A histidine in a loop of the target, an SCP domain-containing protein from Bacillota, lay near the middle of the binding site, beside an exposed strand edge and a second histidine on a helix. The starting design was an 84-residue minibinder. All structures and all shifts in binding were computed, not measured.

Target: MLTIFRGILNVPDDSGTNTSVRDLTSDESYILKQVNIERTKAGLASLQIDYSLVQTARVKSRDMINHGYFGHQSPTVGSPFDQMKKADIIYHNAGENIAGNPSAAGAMASWMNSPGHRADILNPKFNRIGIRVVNGEPYGKMLTQQFIG

Starting design: MARFYLAASSRDEPSLREPRRKTVRVSEDDEERELEITVYDPAIAYDEDGRFVGYGYNAELPDGRRANIVVSLDGRALSIRFFR

In silico complex, binder last:
Amino acid sequence: MLTIFRGILNVPDDSGTNTSVRDLTSDESYILKQVNIERTKAGLASLQIDYSLVQTARVKSRDMINHGYFGHQSPTVGSPFDQMKKADIIYHNAGENIAGNPSAAGAMASWMNSPGHRADILNPKFNRIGIRVVNGEPYGKMLTQQFIG
Amino acid sequence: MARFYLAASSRDEPSLREPRRKTVRVSEDDEERELEITVYDPAIAYDEDGRFVGYGYNAELPDGRRANIVVSLDGRALSIRFFR
Repeated sequence: MLTIFRGILNVPDDSGTNTSVRDLTSDESYILKQVNIERTKAGLASLQIDYSLVQTARVKSRDMINHGYFGHQSPTVGSPFDQMKKADIIYHNAGENIAGNPSAAGAMASWMNSPGHRADILNPKFNRIGIRVVNGEPYGKMLTQQFIG
Repeated sequence: MARFYLAASSRDEPSLREPRRKTVRVSEDDEERELEITVYDPAIAYDEDGRFVGYGYNAELPDGRRANIVVSLDGRALSIRFFR
């Protein structure tokens, strides 16, 4: 299969404005690093960032803040799987972790302390991840991880 | 006035994500009342110190309003936040 990558021209990484899907904030970079540390400890391959998933994760985090709910099922975009399908994301396996927390470290600790959350982070069928942390009430930060493989 | 923090995974127990009836005790002016609500999408709830306190739910109240409600393990409503 010949995959023709469309150029990333006109999607600049301007560190002066945080509107680019390709820029990870320090919170997001921290979470990616910690996820891959945990995966390496478990004998798993590191996850690679997927910029389509960063975009869907951003939509999810903002959706929860804007509508005031906390859950995988969105009143507007449906499940994370519905969201990924609408965004033409191709996968065999998918998962999502979400957290409302004042810090990225607190969210990561909460995820690793729950078997279900840990099972997504340590799922050997995943190879790509999208992460978005959006500041906002009521928790301080709304955090979304989305995984595919 | 207490804050609670939430975490959830798409791999949490699937049967808990389906809508179900739940009776929650709500305290108003030192009077406890029971409220029967429809809850779904449970999340693990933590207090400000990171201690597990129970579960957060999305809920539909009897009057049709939707809210996120944190419920202690003994069934007491700790927080109610209505959807926008």

The binder's first strand paired with the target's backbone at I98 and G100 and ran on toward target H72, H117 and D120. Each trial was compared with the baseline, the best design up to that point.

When the binder took on L6F/R84K, the predicted result was a loss of binding. F6 kept the leucine's packing against target F70 and Y139 and its backbone bond to G100, so the larger ring found no new partner. At the binder's C-terminus, K84 lost a backbone hydrogen bond to target H67. Either change could have been responsible.

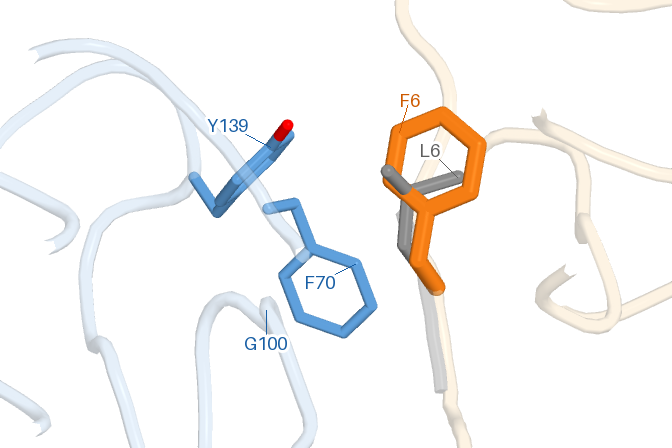
L6F beside target F70, G100 and Y139, with the old side chain in gray, the new one in orange and target residues in blue. In every panel, a dashed line is a polar contact in that particular model; a bond that most other predictions lack is treated as absent in the text.

The A7D/F83Q variant was expected to bind more weakly than the baseline. Binder A7 had only grazed the target, whereas D7 pressed against A99, W111 and H117 and hydrogen-bonded to H117. That bond may not have repaid the cost of stripping water from a carboxylate in largely nonpolar surroundings. Q83 gave up packing on target Y69 and bonded to the G68 backbone.

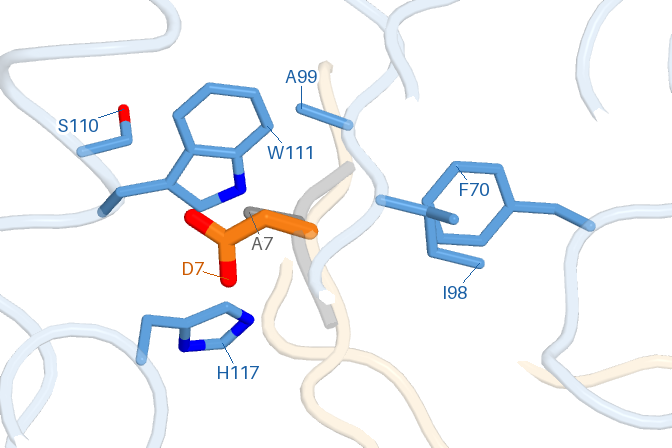
A7D with target F70, I98, A99, S110, W111 and H117.

F4V/S9T merited a look because it greatly impaired predicted binding. Binder position 4 merely brushed target Y139 with either side chain. S9, however, sat in a polar network with target H72, N97, G116, H117 and D120. Threonine kept most of these bonds but lost the one to the G116 backbone, suggesting that its extra methyl group fitted poorly.

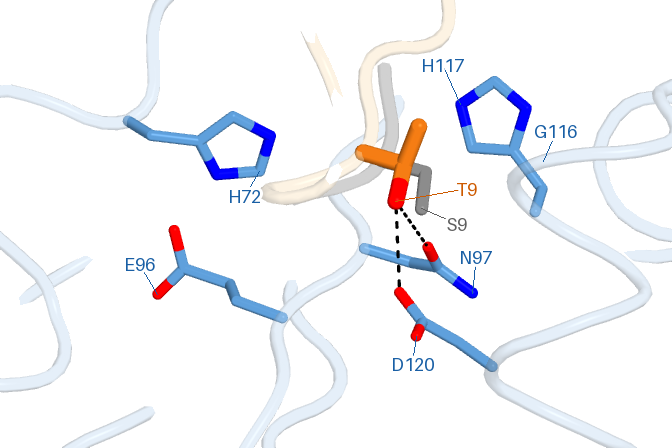
S9T with target H72, E96, N97, G116, H117 and D120.

With Y5R/Y46F in the binder, the computed result was weaker binding. R5 still lay against target N101 and P102, and F46 against S110, so the contacts did not explain the loss. An aromatic ring may cover proline better than a flexible, charged chain does.

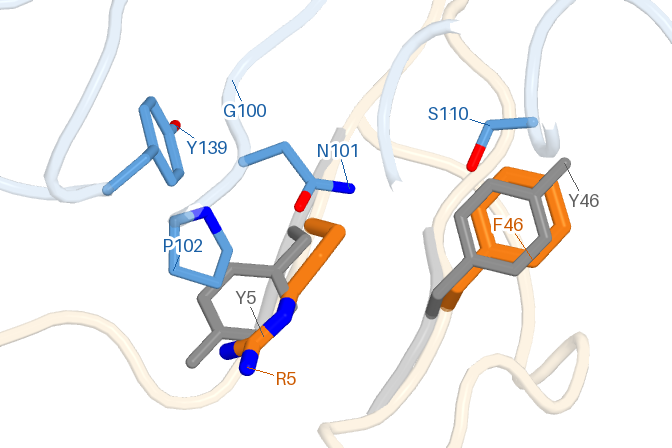
Y5R and Y46F with target G100, N101, P102, S110 and Y139.

The A7V/F83M variant showed predicted binding on par with the baseline. V7 reached target A99, S110, W111 and H117, and M83 preserved the packing on G68 and Y69. Position 7 apparently had room for a small nonpolar group, but the pair offered no net gain and was not kept.

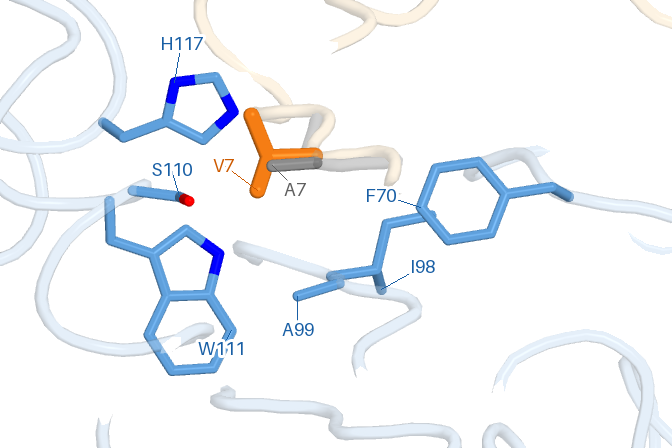
A7V with target F70, I98, A99, S110, W111 and H117.

A8H/D41M was notable for a steep fall in predicted binding. No reliable bound arrangement emerged. Binder A8 had fitted against target H72 and I98 while its backbone bonded to I98 and H117, so a ring there could have pushed the strands apart. Methionine also could not reproduce the hydrogen bonds from binder D41 to the backbone of target H72 and Q73.

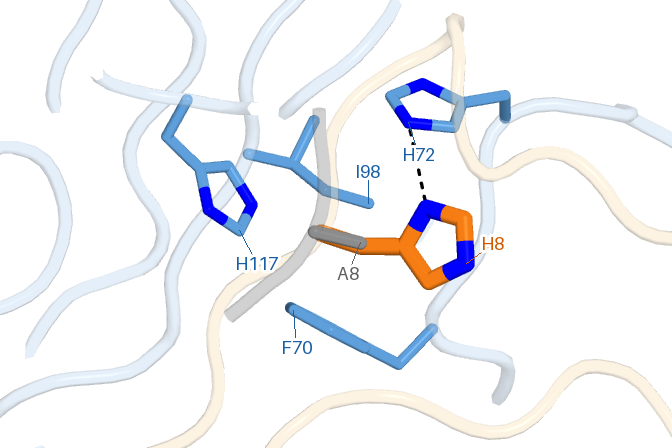
A8H with target F70, H72, I98 and H117.

Giving the binder R3Q/A8I led to a large predicted loss, again without a dependable model of the complex. Glutamine removed the charge behind binder R3's salt bridge to target E137. Isoleucine put branched bulk at position 8, and this second setback with a larger residue pointed to a tight space.

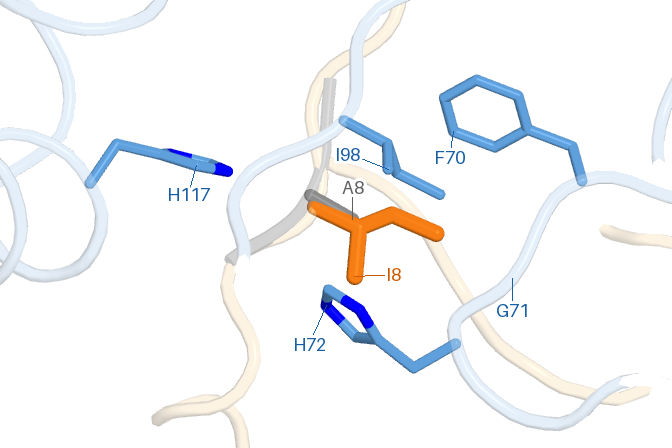
A8I with target F70, G71, H72, I98 and H117.

The L6F/F83Y variant was modelled as a weaker binder than the baseline. F6 still touched target F70 and Y139, and Y83 still touched G68 and Y69. Farther away, binder R11 lost its salt bridge to target D120, perhaps because the larger ring subtly shifted the strand.

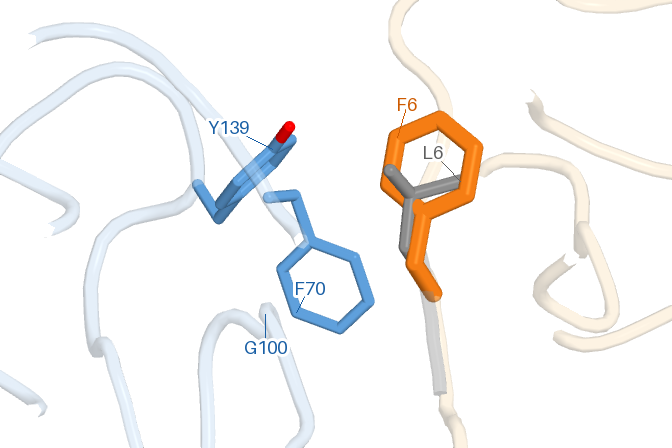
L6F with target F70, G100 and Y139.

D41L/A43H drew attention by sharply reducing predicted binding, and the variant could not be placed on the target with confidence. Leucine, like methionine earlier, had no polar group to offer the backbone of target H72 and Q73. Histidine may also have been too large where binder A43 had rested on target F70.

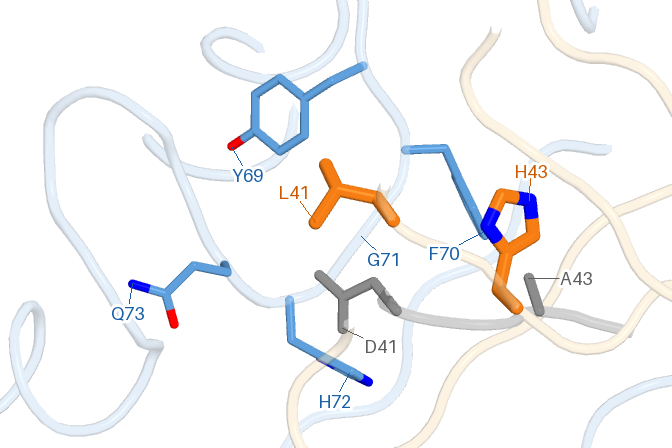
D41L and A43H with target Y69, F70, G71, H72 and Q73.

When the binder took on D41N/Y46F, the predicted result was an improvement in binding. N41 kept the contact with target G71 and the backbone bonds to H72 and Q73, and it added packing on Q73. A neutral amide can both donate and accept hydrogen bonds, which may suit exposed backbone better than a carboxylate. F46 stayed against target S110, and binder N68 gained a bond to the target G68 backbone. Neither change was tested alone, and both entered the baseline.

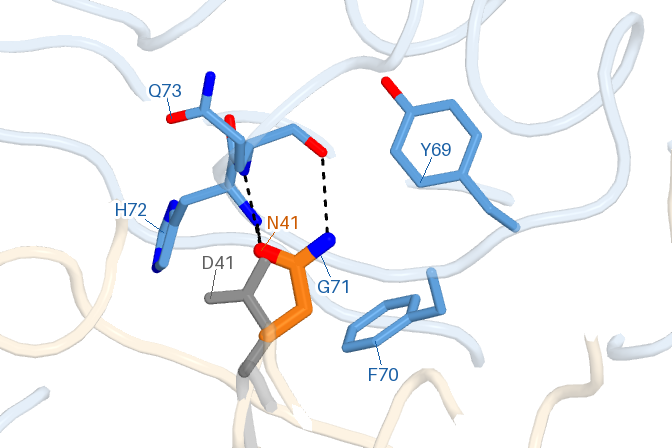
D41N with target Y69, F70, G71, H72 and Q73.

The R3Q/F4W variant was expected to bind less well than the new baseline. Q3 exchanged the salt bridge with target E137 for a hydrogen bond to the P138 backbone, while W4, despite its size, still only skimmed Y139. The lost charge pair was a plausible cause.

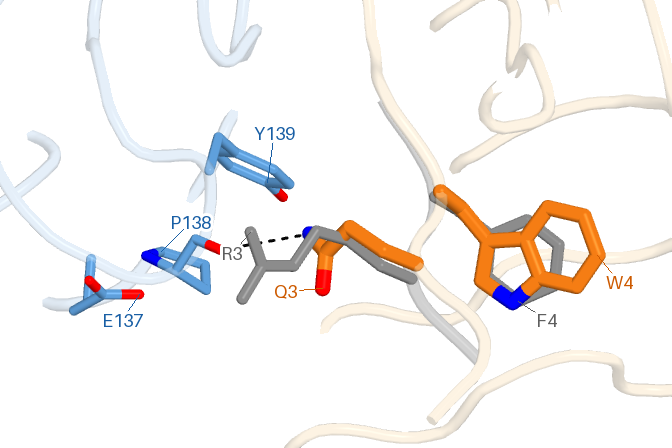
R3Q and F4W with target E137, P138 and Y139.

A8G/S9N was of interest because it severely impaired predicted binding, leaving no trustworthy bound structure. Glycine removed the methyl group that met target H72 and I98 and probably loosened the strand. Asparagine, though polar, may have been too long for the serine's place among target N97, G116 and D120.

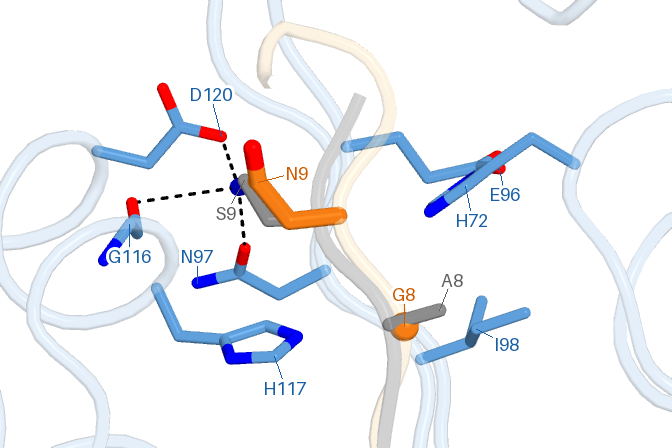
A8G and S9N with target H72, E96, N97, I98, G116, H117 and D120.

With L16F/F83Q, the binder was computed to bind more strongly. L16 had touched only target H72, whereas F16 spread across H72, Q73, S79 and P80, and neighbouring binder R17 gained contact with Q73. Q83 largely withdrew from target G68 and Y69. The broad aromatic contact was the likelier source of the gain, although it was not isolated. Both changes were carried forward.

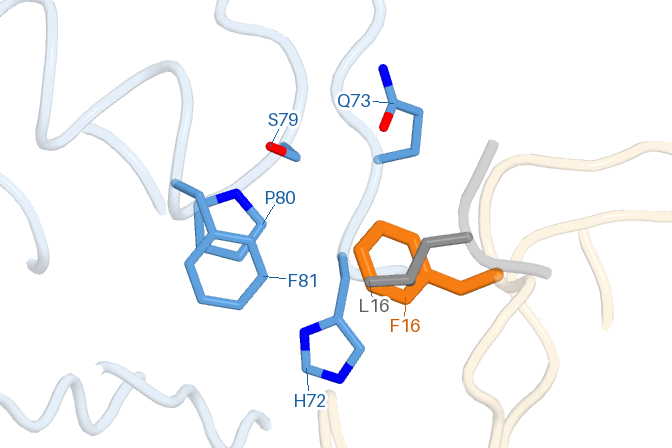
L16F with target H72, Q73, S79, P80 and F81.

The A2R/R11H variant showed about the same predicted binding as the baseline and was not adopted. R2 lost the alanine's contacts with target P138 and Y139, and H11 traded the salt bridge with D120 for packing on A119. Neither of the original interactions therefore appeared essential.

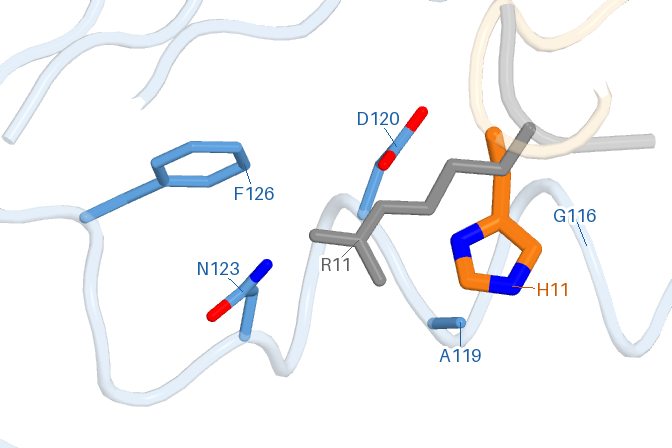
R11H with target G116, A119, D120, N123 and F126.

M1G/N41S warranted a look for its large drop in predicted binding. Binder M1 had made only glancing contact with the target, though its replacement coincided with A2 leaving target P138 and Y139. S41 scarcely reached target G71 and lost the bonds to H72 and Q73. Polarity alone seemed insufficient at position 41 without the length to span the gap.

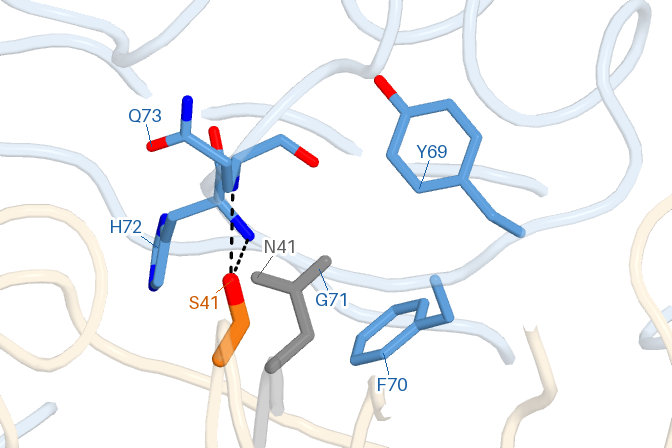
N41S with target Y69, F70, G71, H72 and Q73.

Introducing Y5H/L6T produced a major predicted loss and no well-defined binding mode. Binder Y5 had covered target N101 and P102, and L6 had packed against F70 and Y139. Smaller, more polar side chains presumably stripped away the nonpolar surface that supported the strand pairing.

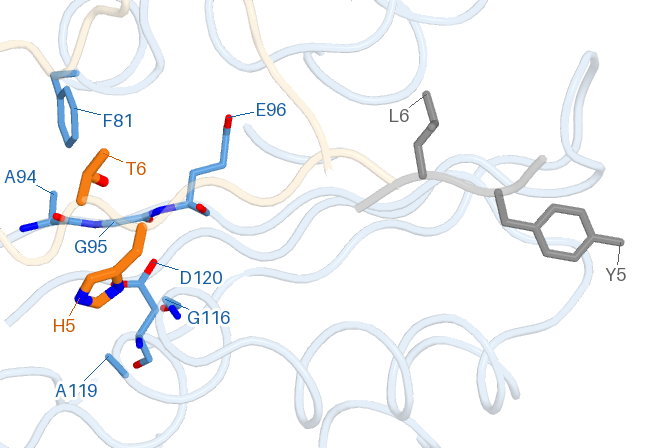
Y5H and L6T, with the variant laid onto the earlier design's pose and target F81, A94, G95, E96, G116, A119 and D120 drawn.

The A2G/S9P variant was predicted to bind far more weakly than the baseline. G2 lost contact with target P138 and Y139. P9 still packed on target G116 and H117, but of the serine's hydrogen bonds only the backbone bond to H72 survived. Proline has neither a hydroxyl nor a backbone NH, which probably accounted for much of the loss.

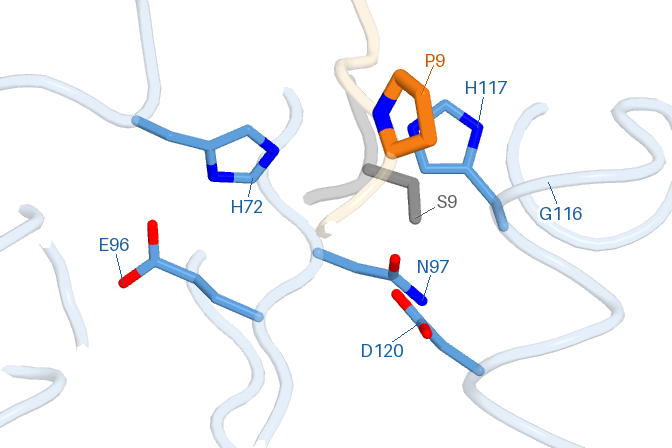
S9P with target H72, E96, N97, G116, H117 and D120.

L6F/Q83Y was informative in that it lowered predicted binding. F6 again matched the leucine's contacts, Y83 packed on target G68, and binder A2 lost its backbone bond to target P138. L6F had now accompanied a loss with three different partner changes, suggesting that leucine was the better fit.

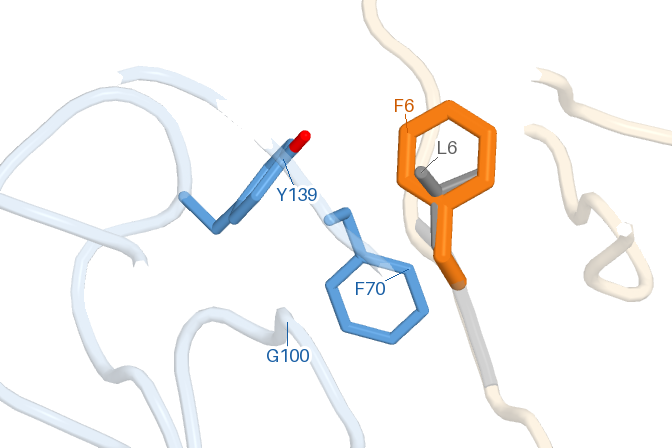
L6F with target F70, G100 and Y139.

When the binder took on A2M/F16Q, the computed result was weaker binding. M2 made no lasting contact with the target, and Q16 gave up the whole patch formed by target H72, Q73, S79 and P80. Because the position 2 contacts had been lost without penalty in A2R/R11H, removal of the ring was the more probable cause.

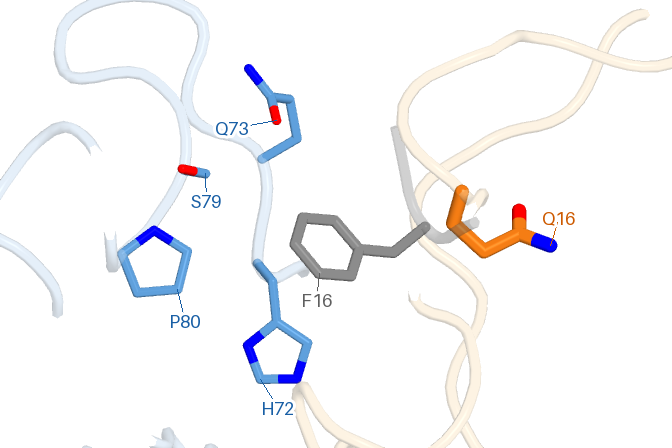
F16Q with target H72, Q73, S79 and P80.

The best design overall carried L16F/D41N/Y46F/F83Q. It was predicted to bind far better than the starting design, and its interface was modelled with confidence.

Final design: MARFYLAASSRDEPSFREPRRKTVRVSEDDEERELEITVYNPAIAFDEDGRFVGYGYNAELPDGRRANIVVSLDGRALSIRFQR

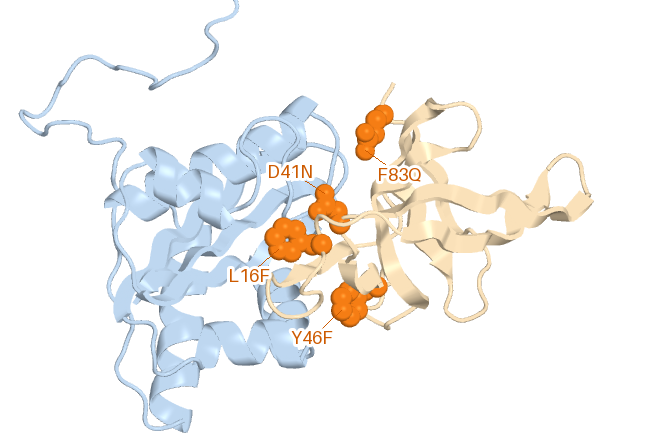
The whole final complex, with the target in pale blue, the binder in pale orange and the side chains that differ from the start as orange spheres.

Although changes were always tested in pairs, the predictions consistently favored a binder strand paired with target I98 and G100 and fitted with closely sized side chains. These were tyrosine at binder position 5 over target N101 and P102, leucine at 6 against F70 and Y139, alanine at 8 beside H72 and I98, and serine at 9 bonding to N97, G116 and D120. Around the target's H72 loop, they favored asparagine at binder position 41 for the exposed backbone and phenylalanine at 16 for the surface extending to P80. Binder positions 2, 11 and 83 appeared more tolerant. The predictions argued against added bulk at 6 or 8, glycine at 8, a negative charge at 7, loss of the arginine at 3, any of the tested replacements for serine at 9, and nonpolar or shortened side chains at 41.